# Fitting a nanobody loop to a strand of a DUF4440 protein

An exposed strand presents a binder with two chemical problems: its backbone needs precisely placed hydrogen-bond partners, and its side chains need compatible neighbours. The site on this target, a DUF4440 domain-containing protein from Bacteroidota, mixed acidic and hydrophobic strand residues with an isoleucine and an arginine from a nearby helix. All structures here were computed, and every statement about binding is a prediction from those models rather than a measurement.

Target sequence: MNTNVTLKRLLLLFTLLFTHLTMADSLKNELTSITAESPIEGARKGLDGQVNAWNAGNLEAAMSFYWNSPEMLWISKNGVEKAWQPVLEMFEQDFKDRSTMGTYSYEPLHLEALGKDAALYVIRWKIERDGKRLMGGISSQVWKKMNGKWVITSEHAS

Starting nanobody (VHH): QVQLQESGGGLVQAGGSLRLSCAASGSVRGIETADWDRQAPGKQRELVATITSTGQAYYADSVKGRFTISRDNAKNTVYLQMNSLKPEDTAVYYCNALISLSSDVLRLYWGQGTQVTVSS

Folding the sequences together gives this model.
Amino acid sequence: MNTNVTLKRLLLLFTLLFTHLTMADSLKNELTSITAESPIEGARKGLDGQVNAWNAGNLEAAMSFYWNSPEMLWISKNGVEKAWQPVLEMFEQDFKDRSTMGTYSYEPLHLEALGKDAALYVIRWKIERDGKRLMGGISSQVWKKMNGKWVITSEHAS
Amino acid sequence: QVQLQESGGGLVQAGGSLRLSCAASGSVRGIETADWDRQAPGKQRELVATITSTGQAYYADSVKGRFTISRDNAKNTVYLQMNSLKPEDTAVYYCNALISLSSDVLRLYWGQGTQVTVSS
């Protein structure tokens, strides 16, 4: 058997094995990066999604980022509203058409993971129209991953 | 405990340049995002520039093309290069940054401000 032919076959097998190991490592790294979303990133993406829905004039889509449950809390100077439907009705009364909704923006003040599937998000927010502030304040929000979606389970707005 | 310290302010002639620095010290894992704001006498505080964790920069219209925000992650420091300065740029400049305290905690901090005065 020719030693040059045998050596070339061994080198080819070695390179094929090396490329398979390198590909497996790359797939493992890619899978790791896509299988874990931090609570910080989950809450951030959730709030940005809510802001985008609000700014598109879609109140019900913006409200879908609140936990649809009788256990959801909305807390303000006026007290505690429980359950998603009463909170939706409150916002519907306040913002009957797009001209009353304005443009929603926020500044993150504090964002903290509270475990694998929960986060605390503290923001300074405002709603403006034509450069004038209509309303604003500071909110403390608890975000939780519920059935694969990040939602607000409690918000205290001041 | 984390502190932000601005430096590099001062008096400069119109058309001149200054470079502001904002150093984060203490138990800092890193800077997530950072802003430079300014407040002129009798005016509201306004955003001047923002830099993200990936180095993407955004500017107020009044400073575009003249100011450059940058960062040195190894030094936990953010810079504002201010060129072609105008008297209208006279203000106290504030650094603020969303600081990573750990892999699980981000918090916003503010510096004390540095005075920039542009004479005509």
């Amino acid at each position: 058997m020719n030693t040059n032919v045998t050596l070339k076959r061994l080198l080819l097998l070695f390179t094929l094995l090396f490329t398979h190991l390198t590909m497996a490592d790359s797939l493992k790294n890619e899978l790791t990066s896509i299988t874990a979303e931090s609570p910080i990133e989950g809450a951030r993406k959730g709030l940005d999604g809510q802001v985008n829905a609000w700014n598109a004039g879609n109140l019900e889509a913006a409200m879908s980022f609140y936990w649809n449950s009788p256990e959801m809390l909305w807390i303000s100077k006026n007290g505690v509203e429980k359950a998603w439907q009463p909170v939706l009705e409150m916002f519907e009364q306040d913002f009957k058409d797009r001209s009353t909704m304005g443009t929603y923006s926020y500044e993150p003040l504090h964002l903290e993971a509270l475990g694998k599937d929960a986060a605390l998000y503290v923001i300074r927010w405002k709603i403006e129209r034509d450069g004038k502030r209509l309303m604003g304040g500071i909110s403390s929000q608890v975000w939780k991953k519920m059935n694969g979606k990040w939602v607000i389970t409690s918000e205290h707005a001041s | 405990q984390v502190q932000l310290q601005e430096s590099g302010g001062g008096l400069v002639q119109a058309g001149g340049s200054l470079r502001l620095s904002c150093a984060a010290s203490g138990s800092v894992r890193g800077i997530e995002t950072a802003d430079w704001d300014r407040q002129a006498p009798g005016k509201q505080r306004e955003l001047v520039a923002t830099i993200t964790s990936t180095g993407q920069a955004y500017y107020a219209d009044s400073v575009k093309g003249r100011f450059t925000i940058s960062r040195d992650n190894a030094k936990n420091t953010v810079y504002l290069q201010m060129n072609s300065l105008k008297p209208e740029d006279t203000a106290v400049y504030y650094c603020n940054a969303l600081i990573s305290l750990s892999s699980d905690v981000l918090r916003l901090y503010w510096g004390q401000g540095t005075q920039v005065t542009v004479s005509s």

Residues are numbered sequentially along each chain, not by an antibody scheme.

At the start, the binder's CDR3 loop ran along the strand. Its D104, L106 and L108 made backbone hydrogen bonds with target A113, L111 and L109, respectively. Binder R107 hydrogen-bonded to target H110, and E32 in CDR1 formed a salt bridge with target R44. Each variant was built on the working design, the best so far, and compared with it.

## V105→R

With V105→R in CDR3, predicted binding came out weaker than for the starting design. Valine had packed against target E112. Arginine might seem a natural partner for that glutamate, but the variant could not be placed reliably on the target, so there was no evidence of a salt bridge.

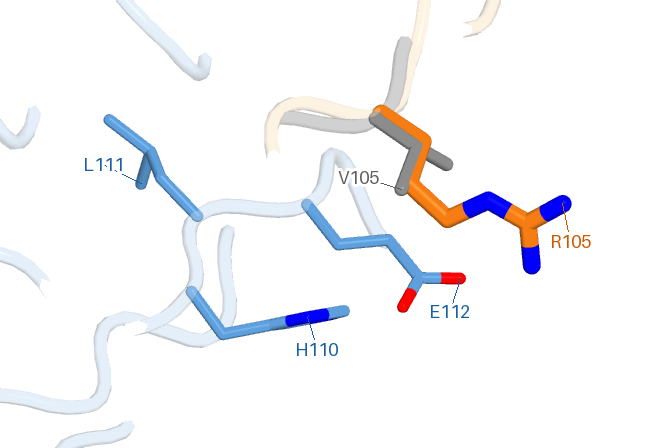
V105→R near target H110, L111 and E112, with the old side chain in gray, the new one in orange and target residues in blue. These views use one predicted model apiece and draw its polar contacts as dashes; a bond that most other predictions lack is treated as absent in the text.

## L106→M and R107→K

Introducing L106→M and R107→K weakened predicted binding. Leucine had rested against target I40, and arginine had bonded to target H110. Both substitutions preserved the general chemistry, hydrophobic and cationic respectively, yet the binding geometry became uncertain. Neither could be blamed individually.

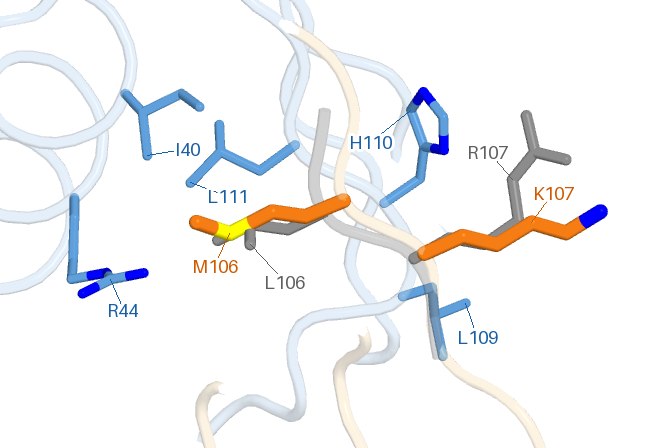
L106→M and R107→K, overlaid on the earlier pose, near target I40, H110 and L111.

## L106→R and R107→G

When L106→R and R107→G were introduced, modelled binding was weakened. The pair put a charge where leucine had met hydrophobic target I40 and removed the side chain that had reached target H110. Either could have been costly, but no dependable complex emerged to distinguish them.

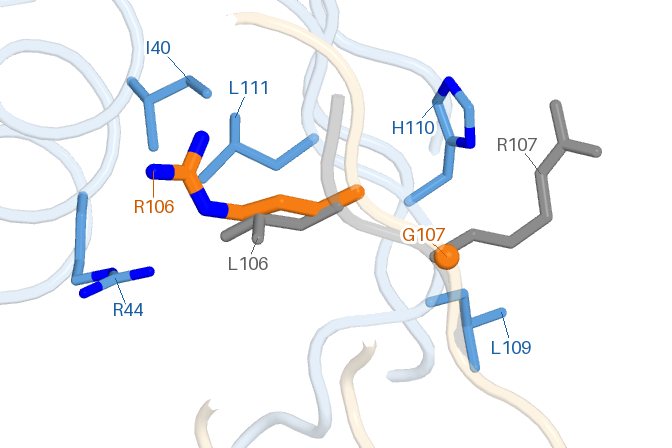
L106→R and R107→G, superimposed on the earlier pose, near target I40, H110 and L111.

## L98→F

Per the model, binding after L98→F moved sharply upward. This CDR3 leucine had only grazed target R44 and P108, whereas phenylalanine packed against P108. Aromatic rings often sit well against proline, and the larger side chain probably filled space that leucine had left open. This variant became the working design.

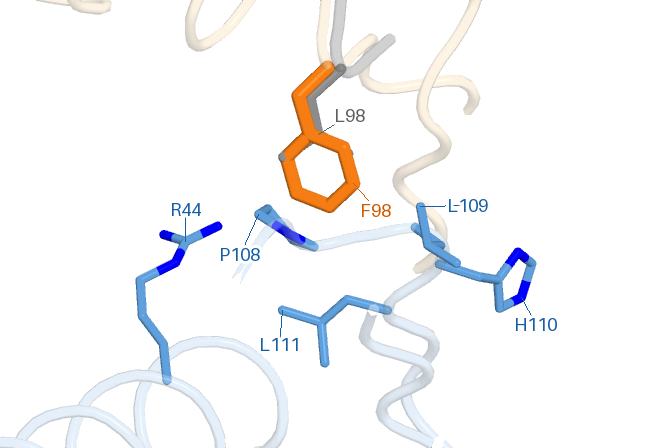
L98→F beside target R44, P108, L109 and H110.

## L106→Y

With L106→Y, predicted binding came out far weaker than for the working design. Leucine had combined packing on target I40 with a backbone bond to target L111. The tyrosine variant had no reliable placement, leaving it unclear why the ring was poorly tolerated in this background.

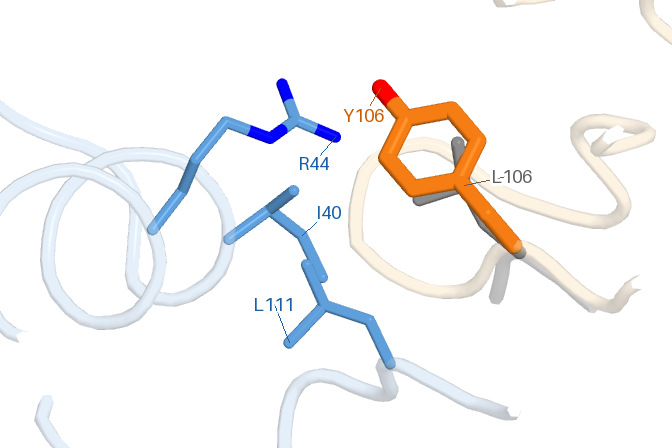
L106→Y, overlaid on the earlier pose, near target I40, R44 and L111.

## V105→R alongside F98

Introducing V105→R into the design carrying F98 greatly weakened predicted binding. Valine's contact with target E112 again gave way to an uncertain complex. Valine's branched side chain favors an extended backbone, so it may have helped shape the loop in a way arginine could not.

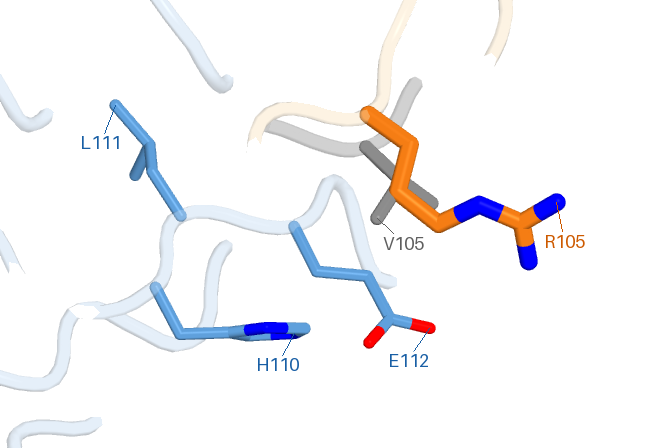
V105→R, superimposed on the earlier pose, near target H110, L111 and E112.

## D104→H

When D104→H was introduced, modelled binding was greatly weakened. Histidine kept both the packing and the backbone bond that aspartate had made with target A113. Further along the loop, however, binder L108 lost its contact with target E107. A small shift of the loop or the loss of negative charge may have mattered, but the local contacts did not explain so large a drop.

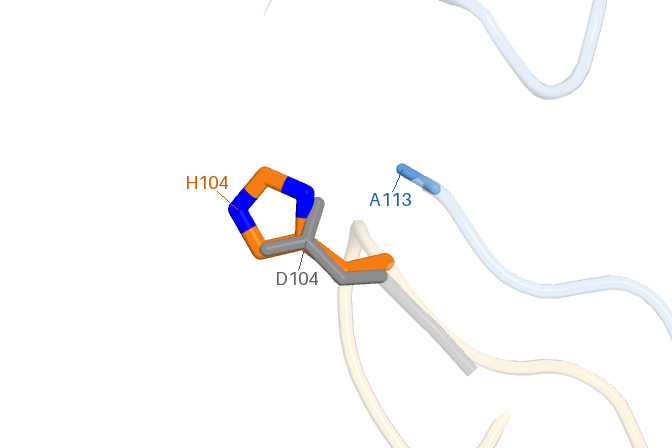
D104→H beside target A113.

## R107→Y

Per the model, binding after R107→Y moved steeply downward. Arginine had bonded to target H110, which lies between the acidic E107 and E112 in the target's strand. Tyrosine can also form hydrogen bonds, but it is neutral and less flexible, and no convincing arrangement was found for this variant.

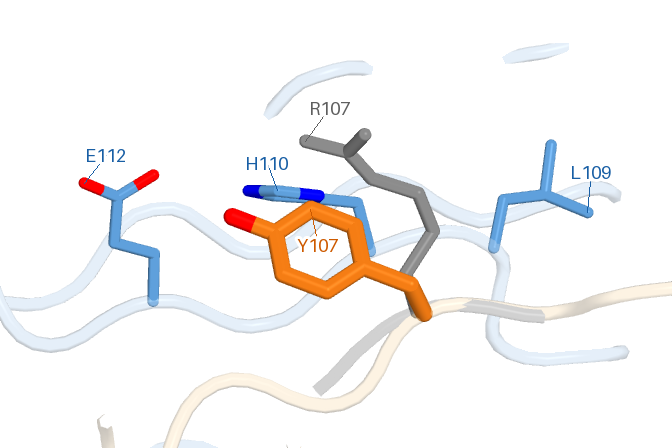
R107→Y, overlaid on the earlier pose, near target L109, H110 and E112.

## D104→F and R107→T

With D104→F and R107→T, predicted binding came out far weaker. An aromatic ring replaced the acid beside target A113, and a short side chain replaced the arginine that had reached target H110. The complex was too uncertain to interpret, and the two effects could not be separated.

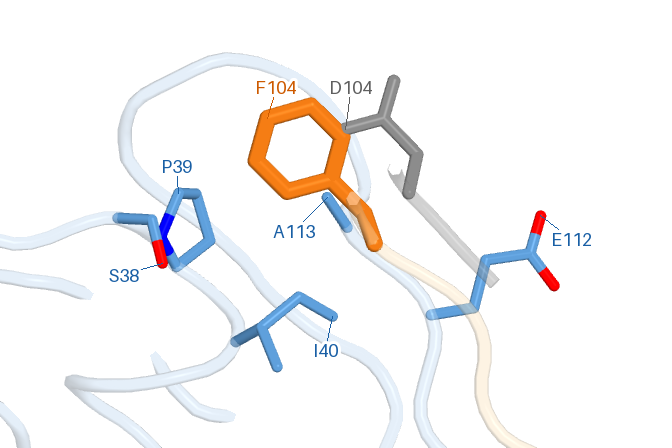
D104→F, superimposed on the earlier pose, near target P39, I40 and A113.

## E32→D and V105→T

Introducing E32→D and V105→T greatly weakened predicted binding. Aspartate shortened the acid that had paired with target R44, while threonine swapped a methyl for a hydroxyl beside target E112. Lost reach or added polarity could each have contributed, but the model offered no trustworthy geometry for judging them.

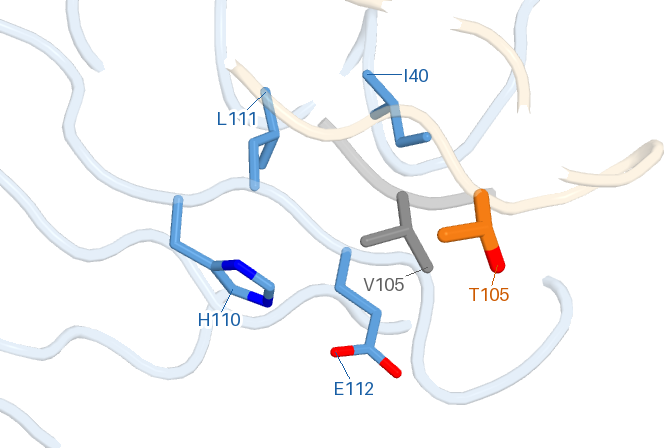
V105→T near target I40, H110, L111 and E112.

## R107→N

When R107→N was introduced, modelled binding was greatly weakened, and the nanobody's position became uncertain. Asparagine is a capable hydrogen bonder, but is shorter than the arginine that had contacted target H110 and carries no charge. Together with tyrosine, it suggested that hydrogen-bonding ability alone was insufficient here.

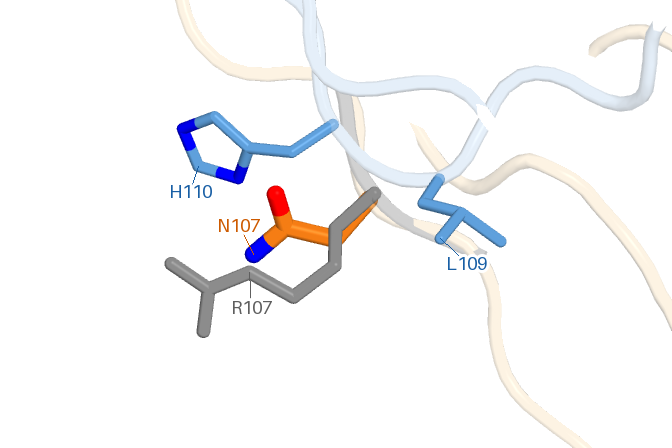
R107→N, overlaid on the earlier pose, near target L109 and H110.

## D104→W and L108→Y

Per the model, binding after D104→W and L108→Y moved sharply downward. Tryptophan retained the contacts with target A113 and added packing on target P39. Tyrosine kept leucine's contacts with target E107 and L109 and added a hydrogen bond to E107. These gains did not explain the outcome, a reminder that extra contacts need not mean stronger predicted binding.

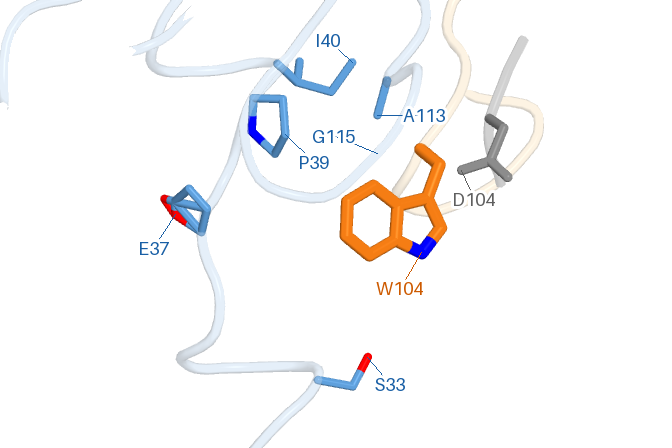
D104→W near target E37, P39, I40 and A113.

## D104→E and L108→R

With D104→E and L108→R, predicted binding came out far stronger. Glutamate kept the negative charge and the same contacts with target A113. Arginine preserved leucine's packing on target E107 and L109 and its backbone bond to L109. It also added a salt bridge with E107 and a hydrogen bond to the backbone of target P108.

Arginine plausibly suited this spot because its hydrocarbon stem could pack while its charged tip met the acid. Elsewhere, binder F98 and framework W110 gained packing on target L109, although binder D35 in CDR1 came close to the like-charged target E107. Neither substitution was tried alone, so the credit belonged to the pair. Both joined F98 in the working design.

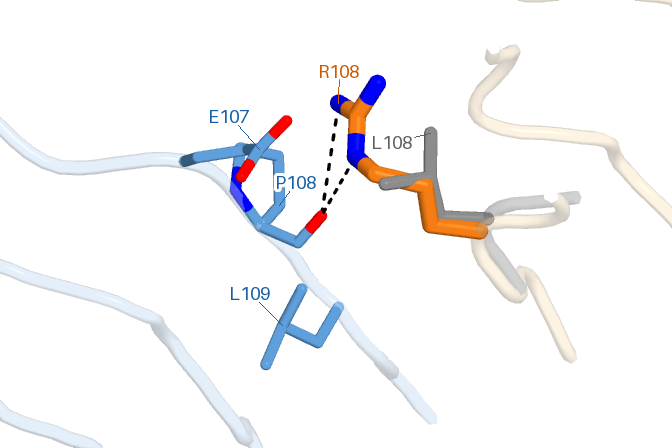
L108→R beside target E107, P108 and L109.

## L106→Y alongside F98, E104 and R108

Introducing L106→Y into this design left predicted binding about the same. Like leucine, tyrosine packed on target I40 and kept the backbone bond to target L111. The same substitution had been very costly before, so a better-anchored loop may have accommodated it. With no clear gain, leucine stayed.

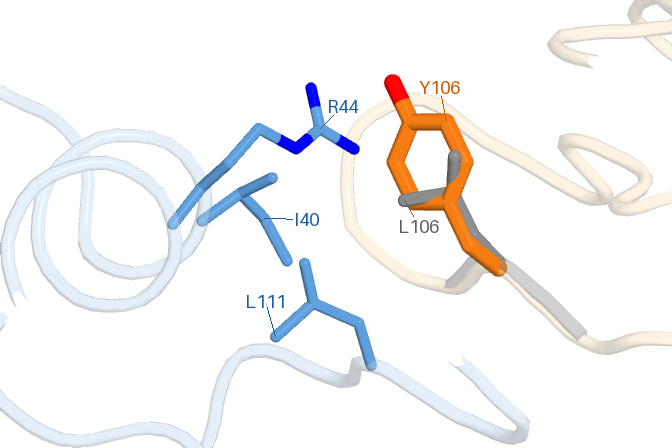
L106→Y beside target I40, R44 and L111.

## V105→R alongside F98, E104 and R108

When V105→R was introduced into this background, modelled binding was greatly weakened. Replacing the valine that lay against target E112 once more left no well-defined complex. A neighbouring acid was evidently not enough to make a position suitable for arginine.

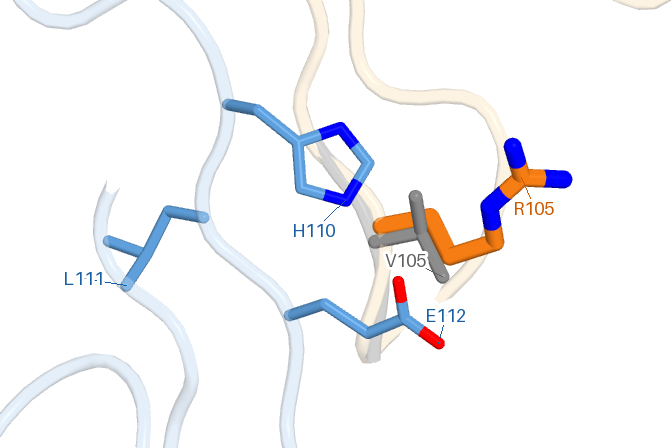
V105→R, superimposed on the earlier pose, near target H110, L111 and E112.

## V105→Y

Per the model, binding after V105→Y moved downward. Tyrosine kept the packing on target E112 and extended it to target H110, but binder R107 lost its hydrogen bond to that histidine. The ring may have gained its contact at its neighbour's expense. Valine was retained.

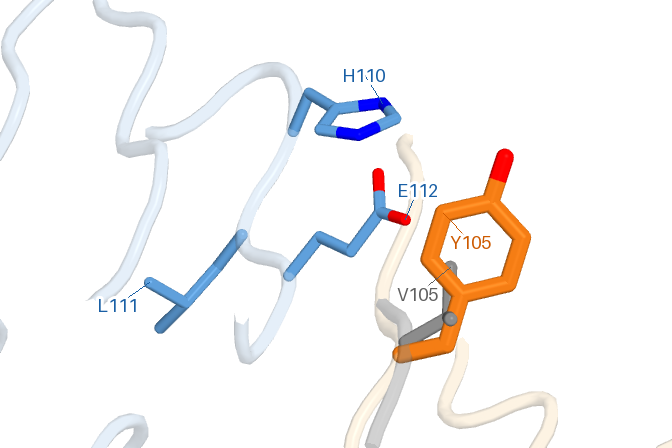
V105→Y beside target H110, L111 and E112.

## The resulting design

The best design carried L98→F, D104→E and L108→R. Its predicted binding was far stronger than that of the start, though its modelled interface was only moderately certain.

Final sequence: QVQLQESGGGLVQAGGSLRLSCAASGSVRGIETADWDRQAPGKQRELVATITSTGQAYYADSVKGRFTISRDNAKNTVYLQMNSLKPEDTAVYYCNAFISLSSEVLRRYWGQGTQVTVSS

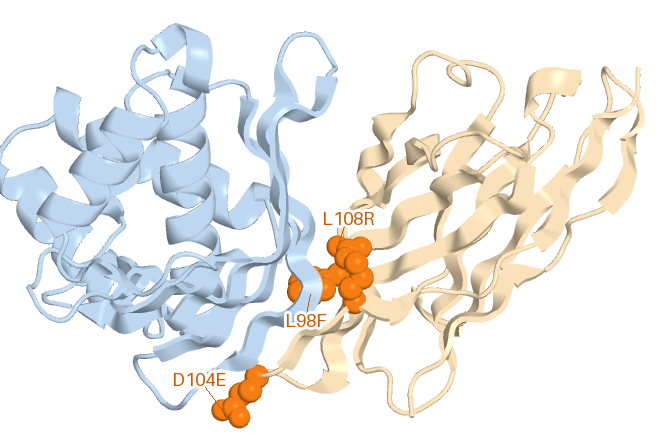
The whole final complex, with the target in pale blue, the binder in pale orange and the side chains of L98→F, D104→E and L108→R as orange spheres.

## What this target wants from a binder

The predictions favored a CDR3 paired with the target strand through backbone bonds from binder positions 104, 106 and 108. They favored phenylalanine at 98, which ultimately packed on target P108, L109 and H110, with binder W110 also against L109. They also favored arginine at 108, facing target E107, in combination with glutamate at 104.

Between these positions, the models preferred compact valine at 105 against target E112 and arginine at 107 for target H110. Position 106 was well served by leucine on target I40, with tyrosine tolerated only in the improved background. Binder E32 maintained its salt bridge with target R44, though its contribution was never isolated.

The predictions argued against arginine or tyrosine at 105 and against replacing R107. Every variant with a ring at 104 also fared poorly, although only histidine was tried alone. Overall, they favored filling loose space and pairing charges while preserving the loop's existing hydrogen bonds.